Designing a minibinder against a Typha phloem protein

The target is 16 kDa phloem protein 2-like isoform X1 from Typha.

Target sequence: MRTTCCIQGQILEVTVVGGSNLRNTEWFTRQDPYAILQYGGTQIRTQTCSGGGRKPYFDEKFQITLIEGLLHMNISVWSRKTLMPDIFIGSVRVNLRKVISEGYDDLPCMLKTENSKYAGEVKLIMRYSRQASQQTHVPEHPPHIHGQPCYPPGVQGEGTSRRAKRMLQGQRIEDPICLDDD

Starting binder sequence: SRKKRLYKILYWIESGLKALINYDKYKKAIENGDPNQEKNKKRYKFYSERKEQAEEYFEKYMKELIEFLKEQ

The two are predicted to dock like this:
Amino acid sequence: MRTTCCIQGQILEVTVVGGSNLRNTEWFTRQDPYAILQYGGTQIRTQTCSGGGRKPYFDEKFQITLIEGLLHMNISVWSRKTLMPDIFIGSVRVNLRKVISEGYDDLPCMLKTENSKYAGEVKLIMRYSRQASQQTHVPEHPPHIHGQPCYPPGVQGEGTSRRAKRMLQGQRIEDPICLDDD
Amino acid sequence: SRKKRLYKILYWIESGLKALINYDKYKKAIENGDPNQEKNKKRYKFYSERKEQAEEYFEKYMKELIEFLKEQ
Repeated sequence: MRTTCCIQGQILEVTVVGGSNLRNTEWFTRQDPYAILQYGGTQIRTQTCSGGGRKPYFDEKFQITLIEGLLHMNISVWSRKTLMPDIFIGSVRVNLRKVISEGYDDLPCMLKTENSKYAGEVKLIMRYSRQASQQTHVPEHPPHIHGQPCYPPGVQGEGTSRRAKRMLQGQRIEDPICLDDD
Repeated sequence: SRKKRLYKILYWIESGLKALINYDKYKKAIENGDPNQEKNKKRYKFYSERKEQAEEYFEKYMKELIEFLKEQ
């Protein structure tokens, strides 16, 4: 109770970075993945990464209003179809306790099929800042899209973000980086 | 089942159309000198092969779709 009593109505920022090693639903052409985030009564989806195949790049940021006592979010990944129903790739239930307690979580999430078989990963970056002395009731700007703390070692932050920058304002789905050959 | 049969038919029709659309897309990207030509040529070759295969099977699946739609 104590750890969750202050989250009602607070904003969780979720960046859906992309997928990797996704289960392939089309071997004849490249599949067109998208992700759905479900939290309480909220359902949000990314745009479809046309030709994304097994490694779609989304780089889409969403704001989710937290609900007291609801510390999990469901993410599902689908293959977009035109003449038939979209095909389920996999899903995962994401635990929000770390990002709520520490303000940041950067994780690959292992996707599973209906039969609990491995279906690849989806990478999330999440940020949470509890309302404190520096919150704004007078909107100056929306929350920053990138405010994540730096990872420790390695090369995060340099990877694919420069290519996605081509259409930073919401044209990220058909960015060429979604088209790595597998 | 009847639903499974329909989805198989539609899967292959859609796959063939998508191959044709992407074949044309990457052919034009090469002709226009668009960025990422190494990728464009790879994709053009990939979809050229798929387009040829689809041209051979389209009549089969269109006939199967027509048959399916005539059934009750």

All structures and outcomes here come from computational prediction, and none has been measured.

Candidate 1 introduces Lys18→His and Arg50→Pro into the starting binder, our initial reference, and predicted affinity falls steeply. In the reference, Lys18 on helix 1 forms salt bridges with the target's Glu26 and Asp32, while Arg50 on helix 2 lies against the target's Phe28 and hydrogen-bonds to its backbone. The candidate cannot be placed reliably. Proline disrupts helices and histidine is usually uncharged, so either mutation could be responsible.

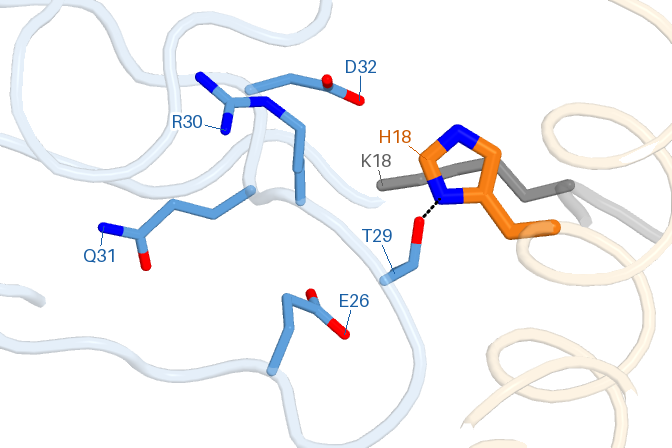
Lys18→His near the target's Glu26, Arg30 and Asp32, with the old side chain gray, the new one orange and target residues blue. Throughout, dashed lines are the polar contacts of just the one model drawn; the discussion ignores those that don't recur across predictions.

Candidate 2 pairs Lys18→His with Tyr26→Leu and is predicted to be neutral. His18 gives up the salt bridges but still touches the target's Thr29 and hydrogen-bonds to its Asp32. Binder position 26 stays off the interface. Since histidine is tolerated here, proline becomes the likelier culprit in candidate 1. The reference stays.

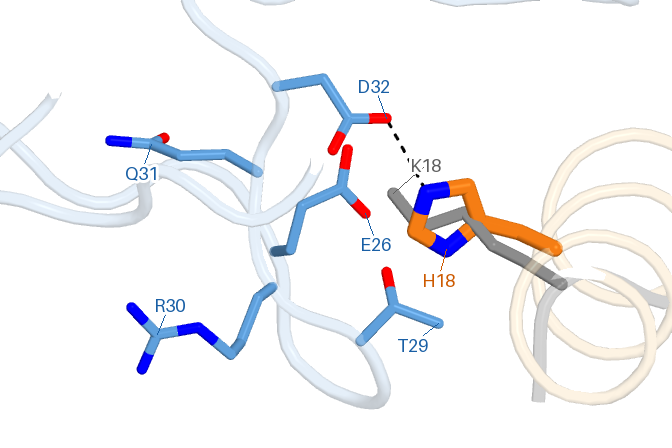
Lys18→His with the target's Glu26, Thr29 and Asp32.

Candidate 3, with Glu14→Tyr and Lys18→Gln, underperforms in silico. Glu14, on helix 1, forms a salt bridge with the target's Lys81 and hydrogen-bonds to the backbone of its Thr82 and Leu83. Tyrosine retains only packing, and Gln18 merely grazes the target's Thr29. Polar contacts vanish at both positions, so we cannot apportion the loss.

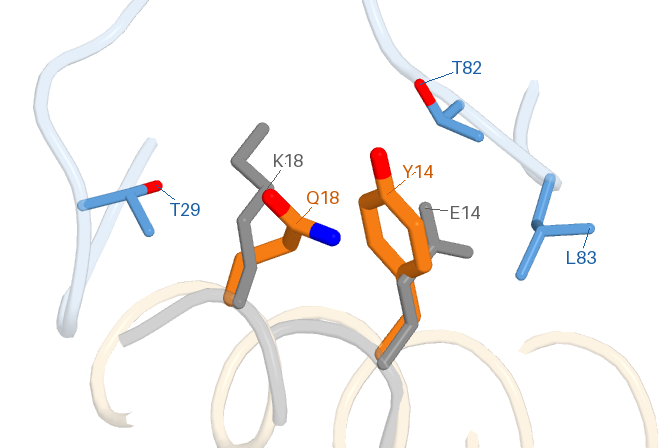
Glu14→Tyr and Lys18→Gln near the target's Thr29, Thr82 and Leu83, with the old binder laid onto the new pose.

Candidate 4 makes Glu14→Met alone and is predicted to bind worse. Methionine rests against the target's Leu83, but the salt bridge and backbone hydrogen bonds are gone. This target loop appears to need a carboxylate to receive its backbone NH groups, a job that hydrophobic packing cannot do.

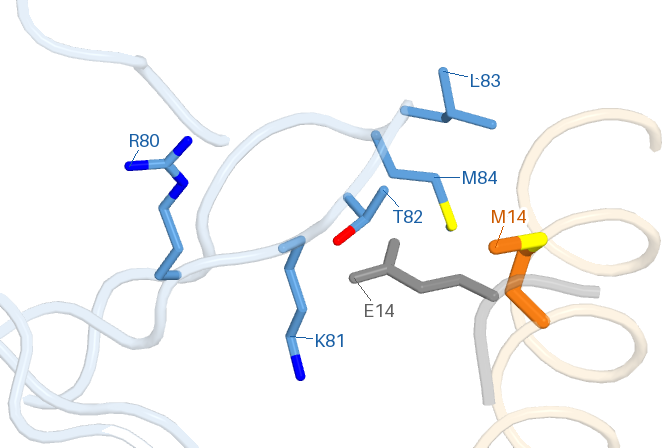
Glu14→Met beside the target loop from Arg80 to Met84.

Candidate 5 combines Glu14→Met with Ala54→Arg, and predicted affinity falls. Ala54, on helix 2, only brushes the target's Phe28 in the reference. The candidate has no dependable binding position, so we learn only that arginine does not rescue the loss of Glu14. The starting design remains the reference.

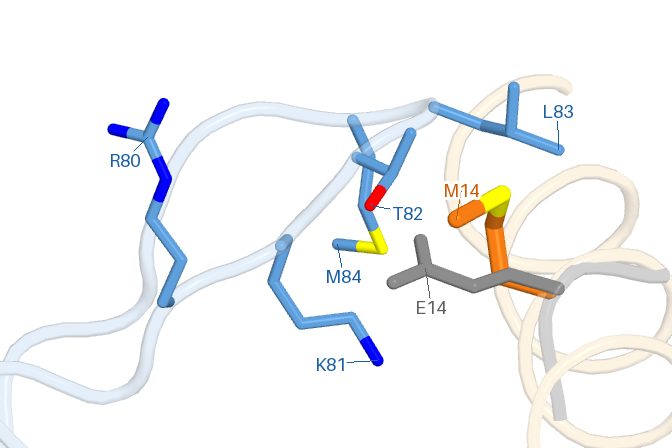
Glu14→Met near the target's Lys81 to Met84, with the variant laid onto the earlier pose.

Candidate 6 carries Tyr57→Trp and Phe58→Tyr, both on helix 2, and outperforms the reference in silico. Position 57 meets the target's Phe28 before and after, while position 58 has no lasting target contact. The larger indole ring may cover the phenylalanine better, although neither mutation is tested alone. This becomes the reference.

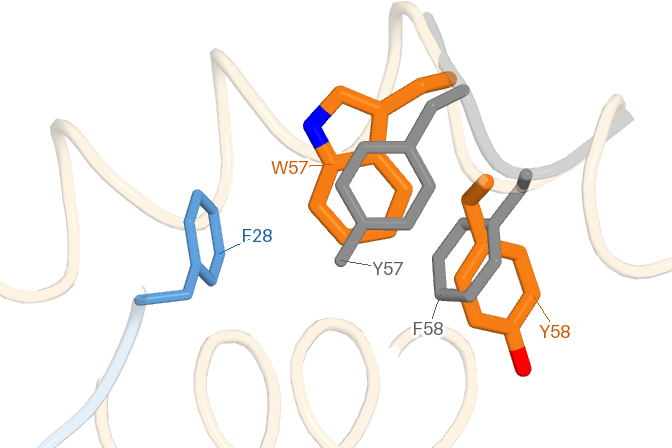
Tyr57→Trp and Phe58→Tyr with the target's Phe28.

Candidate 7 makes Trp12→Ile and Arg50→Leu and is predicted to bind much worse. Both original side chains, one from each helix, lean on the target's Phe28, and without them no reliable complex emerges. Leucine suits a helix but cannot supply arginine's side-chain hydrogen bond. That may matter, though the loss of tryptophan clouds the comparison.

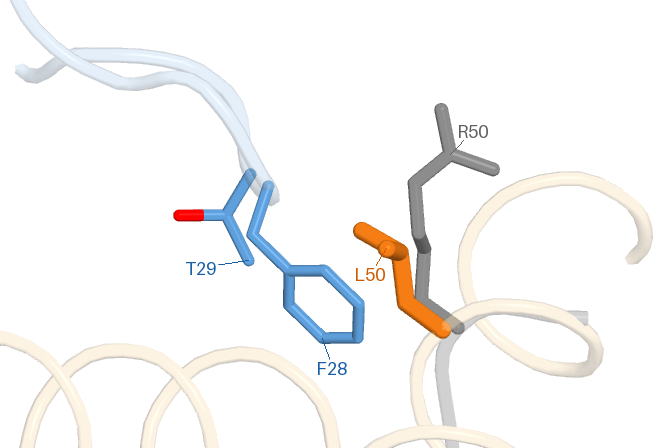
Arg50→Leu near the target's Phe28 and Thr29, with the variant laid onto the earlier pose.

In candidate 8, Tyr11→Arg and Trp12→Tyr leave predicted affinity essentially unchanged. Tyr11, on helix 1, had touched the target's Met84 and hydrogen-bonded to the backbone of its Thr25 and Trp27. Both new side chains instead lie against that Trp27, as does the binder's Ser15. The new contacts seem to offset the old, and the reference is kept.

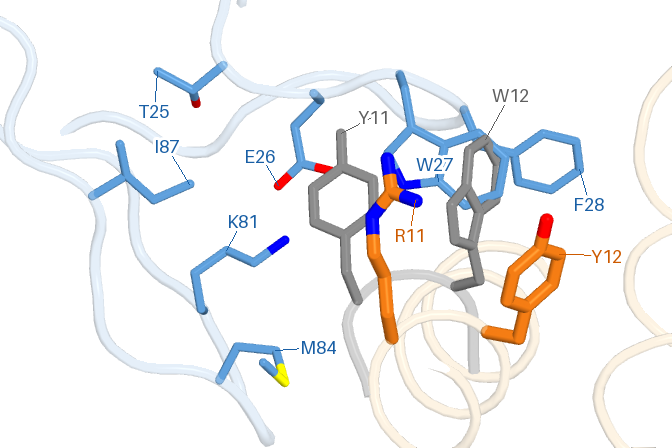
Tyr11→Arg and Trp12→Tyr among the target's Thr25, Trp27, Phe28 and Met84.

Candidate 9, with Trp12→Phe and Gln37→Leu, is also predicted to be neutral and is not adopted. Phe12 loses tryptophan's contact with the target's Phe28, and binder position 37 remains away from the target. Position 12 thus seems forgiving, at least among aromatics, which points tentatively to Arg50 as the main loss in candidate 7.

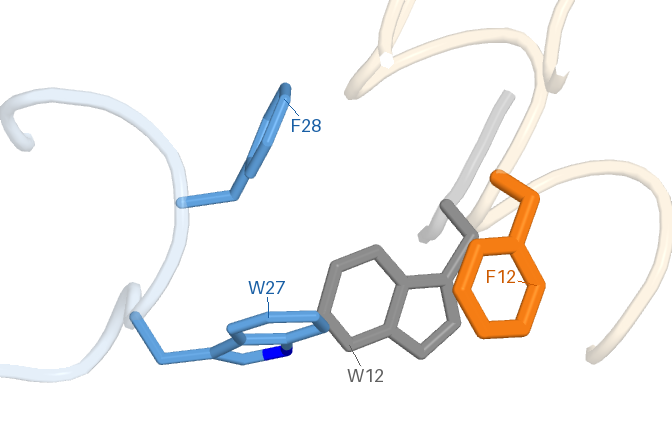
Trp12→Phe beside the target's Trp27 and Phe28.

Candidate 10 makes Ser15→Met, which is predicted to be beneficial. Serine touches only the target's Phe28, whereas methionine reaches both Trp27 and Phe28. The binder's Trp12 and Ile13 also gain contact with the target's Trp27 and Leu83, respectively. A long, flexible, nonpolar side chain plausibly fills the space beside these aromatic rings better than a small hydroxyl. Here the credit belongs to one mutation, and we have a new reference.

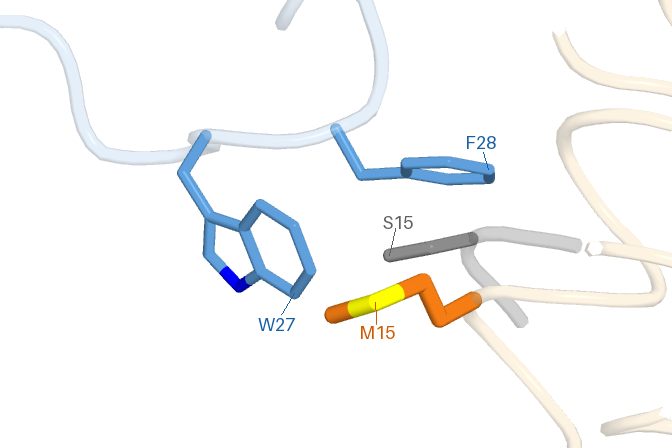
Ser15→Met with the target's Trp27 and Phe28.

With Leu10→Val and Glu14→Asp, candidate 11 is predicted to bind worse. Val10 touches the target's Met84, which leucine only skimmed. Asp14 forms a salt bridge with the target's Lys81 and keeps the backbone bonds to Thr82 and Leu83, but loses the one that Glu14 makes to Met84 in this reference. Shorter reach may be costly, and both new residues favor helices less than those they replace. Neither is kept.

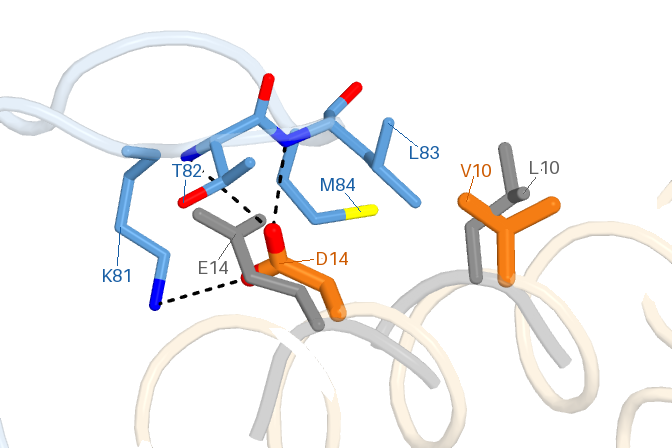
Leu10→Val and Glu14→Asp beside the target's Lys81 to Met84.

Candidate 12 introduces Glu38→Lys and Gln53→Lys on helix 2 and underperforms in silico. Position 38 has no steady contact either way, and Lys53 touches the target's Phe28 as glutamine did. Yet the binder shifts, and its Tyr11 and Glu14 lose hydrogen bonds to the target's Trp27 and Met84, respectively. Contacts at the mutated sites do not explain this.

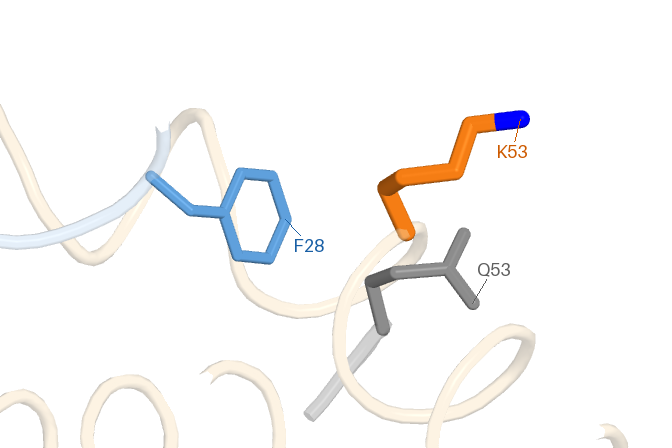
Gln53→Lys beside the target's Phe28.

For candidate 13, Asn22→Met with Glu38→Lys, predicted affinity falls sharply. Neither original residue holds a contact with the target, and the candidate's placement is too uncertain to interpret. We can note only that it shares Lys38 with candidate 12.

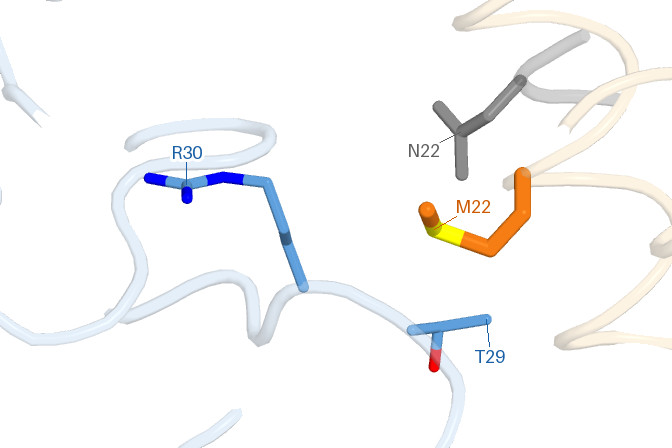
Asn22→Met near the target's Thr29 and Arg30, with the variant laid onto the earlier pose.

Candidate 14 joins Ile13→Leu to Glu38→Lys, and the pair is predicted to be deleterious. Leucine preserves isoleucine's contact with the target's Leu83, but the binder's Glu14 again loses its bond to the backbone of the target's Met84. Suspicion rests on the recurring lysine.

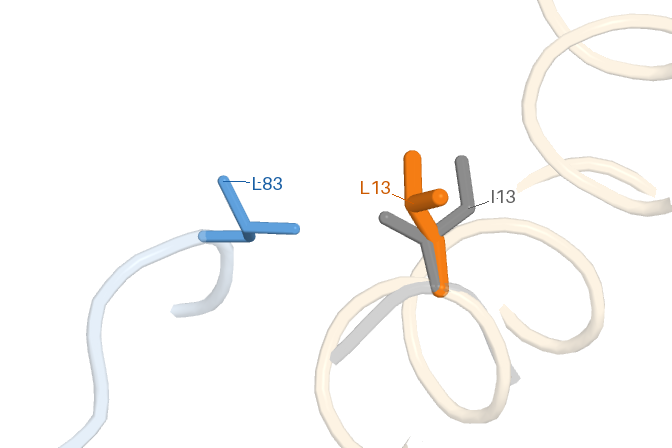
Ile13→Leu with the target's Leu83, the old binder laid onto the new pose.

Candidate 15 makes Glu38→Lys alone and underperforms by a wide margin in silico. Position 38 still makes no target contact, but the binder moves, and its Tyr11 and Met15 lose their hold on the target's Trp27. The charge reversal may disturb the binder's own structure or its long-range electrostatics; the contacts cannot tell us. This mutation could account for the preceding three losses, and candidate 10 remains the reference.

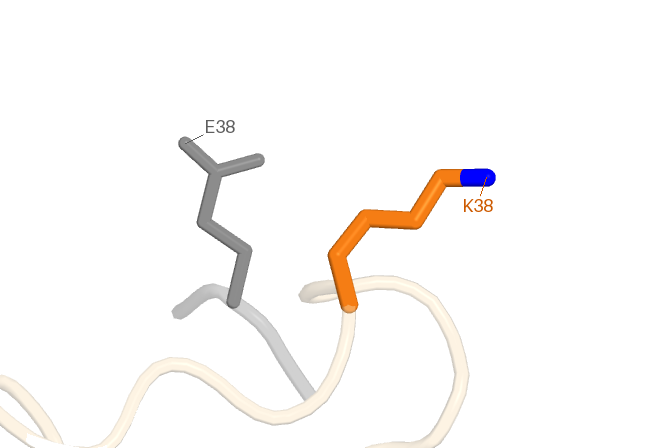
Glu38→Lys, with the old binder laid onto the new pose and no target residue near enough to draw.

Candidate 16 combines Asp34→Glu with Gln53→Lys, and predicted affinity rises. Position 34 lies in the binder's loop and does not engage the target, while Lys53 has only a glancing contact with the target's Phe28. These contacts do not explain the gain, and neither mutation can claim it alone. Both are kept.

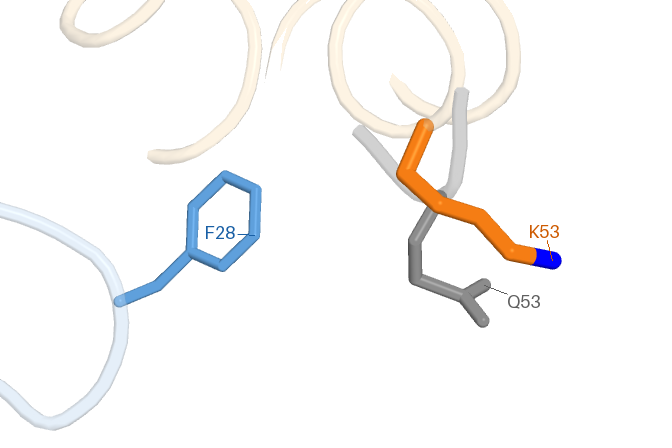
Gln53→Lys near the target's Phe28.

Candidate 16 is the best design overall and is predicted to bind far better than the start. It carries Ser15→Met, Asp34→Glu, Gln53→Lys, Tyr57→Trp and Phe58→Tyr.

Final binder sequence: SRKKRLYKILYWIEMGLKALINYDKYKKAIENGEPNQEKNKKRYKFYSERKEKAEEWYEKYMKELIEFLKEQ

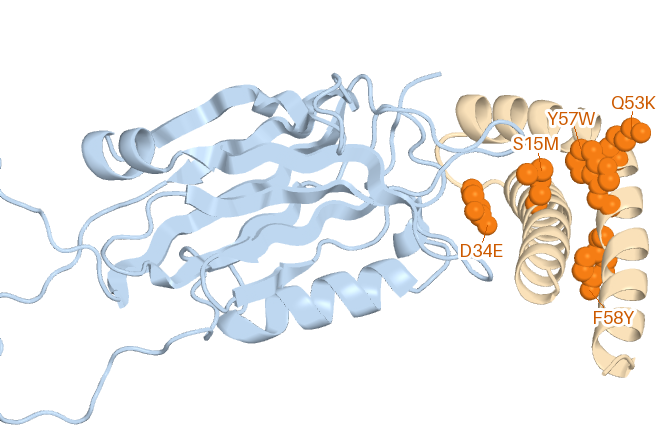
The final complex, with the target pale blue, the binder pale orange and side chains that differ from the start as orange spheres.

The predictions favor a binder that surrounds the target's Trp27 and Phe28 with generous nonpolar surface. Methionine at binder position 15 has the clearest support, and tryptophan at 57 is favored together with tyrosine at 58. Position 12 accepts other aromatics in the combinations tried. Arg50, which also bonds to the backbone of the target's Phe28, appears worth keeping, although it is never changed alone.

Polar contacts flank this patch. The predictions favor glutamate at binder position 14 to engage the target backbone from Thr82 to Met84, with Tyr7, Tyr11 and Ile13 covering the target's Leu83 and Met84. Position 18 seems to need a side chain that can bond to the target's Asp32, as lysine and histidine do. In the final model, the binder's Phe46 and Tyr47 rest on the target's Thr29, and its Lys25, Lys42 and Arg43 pair with the target's Asp175, Asp182 and Asp180, though no candidate tests these residues. The predictions argue against removing the carboxylate at 14, against proline or leucine at 50 in the pairs tried, and against lysine at 38, even though that position makes no steady contact with the target.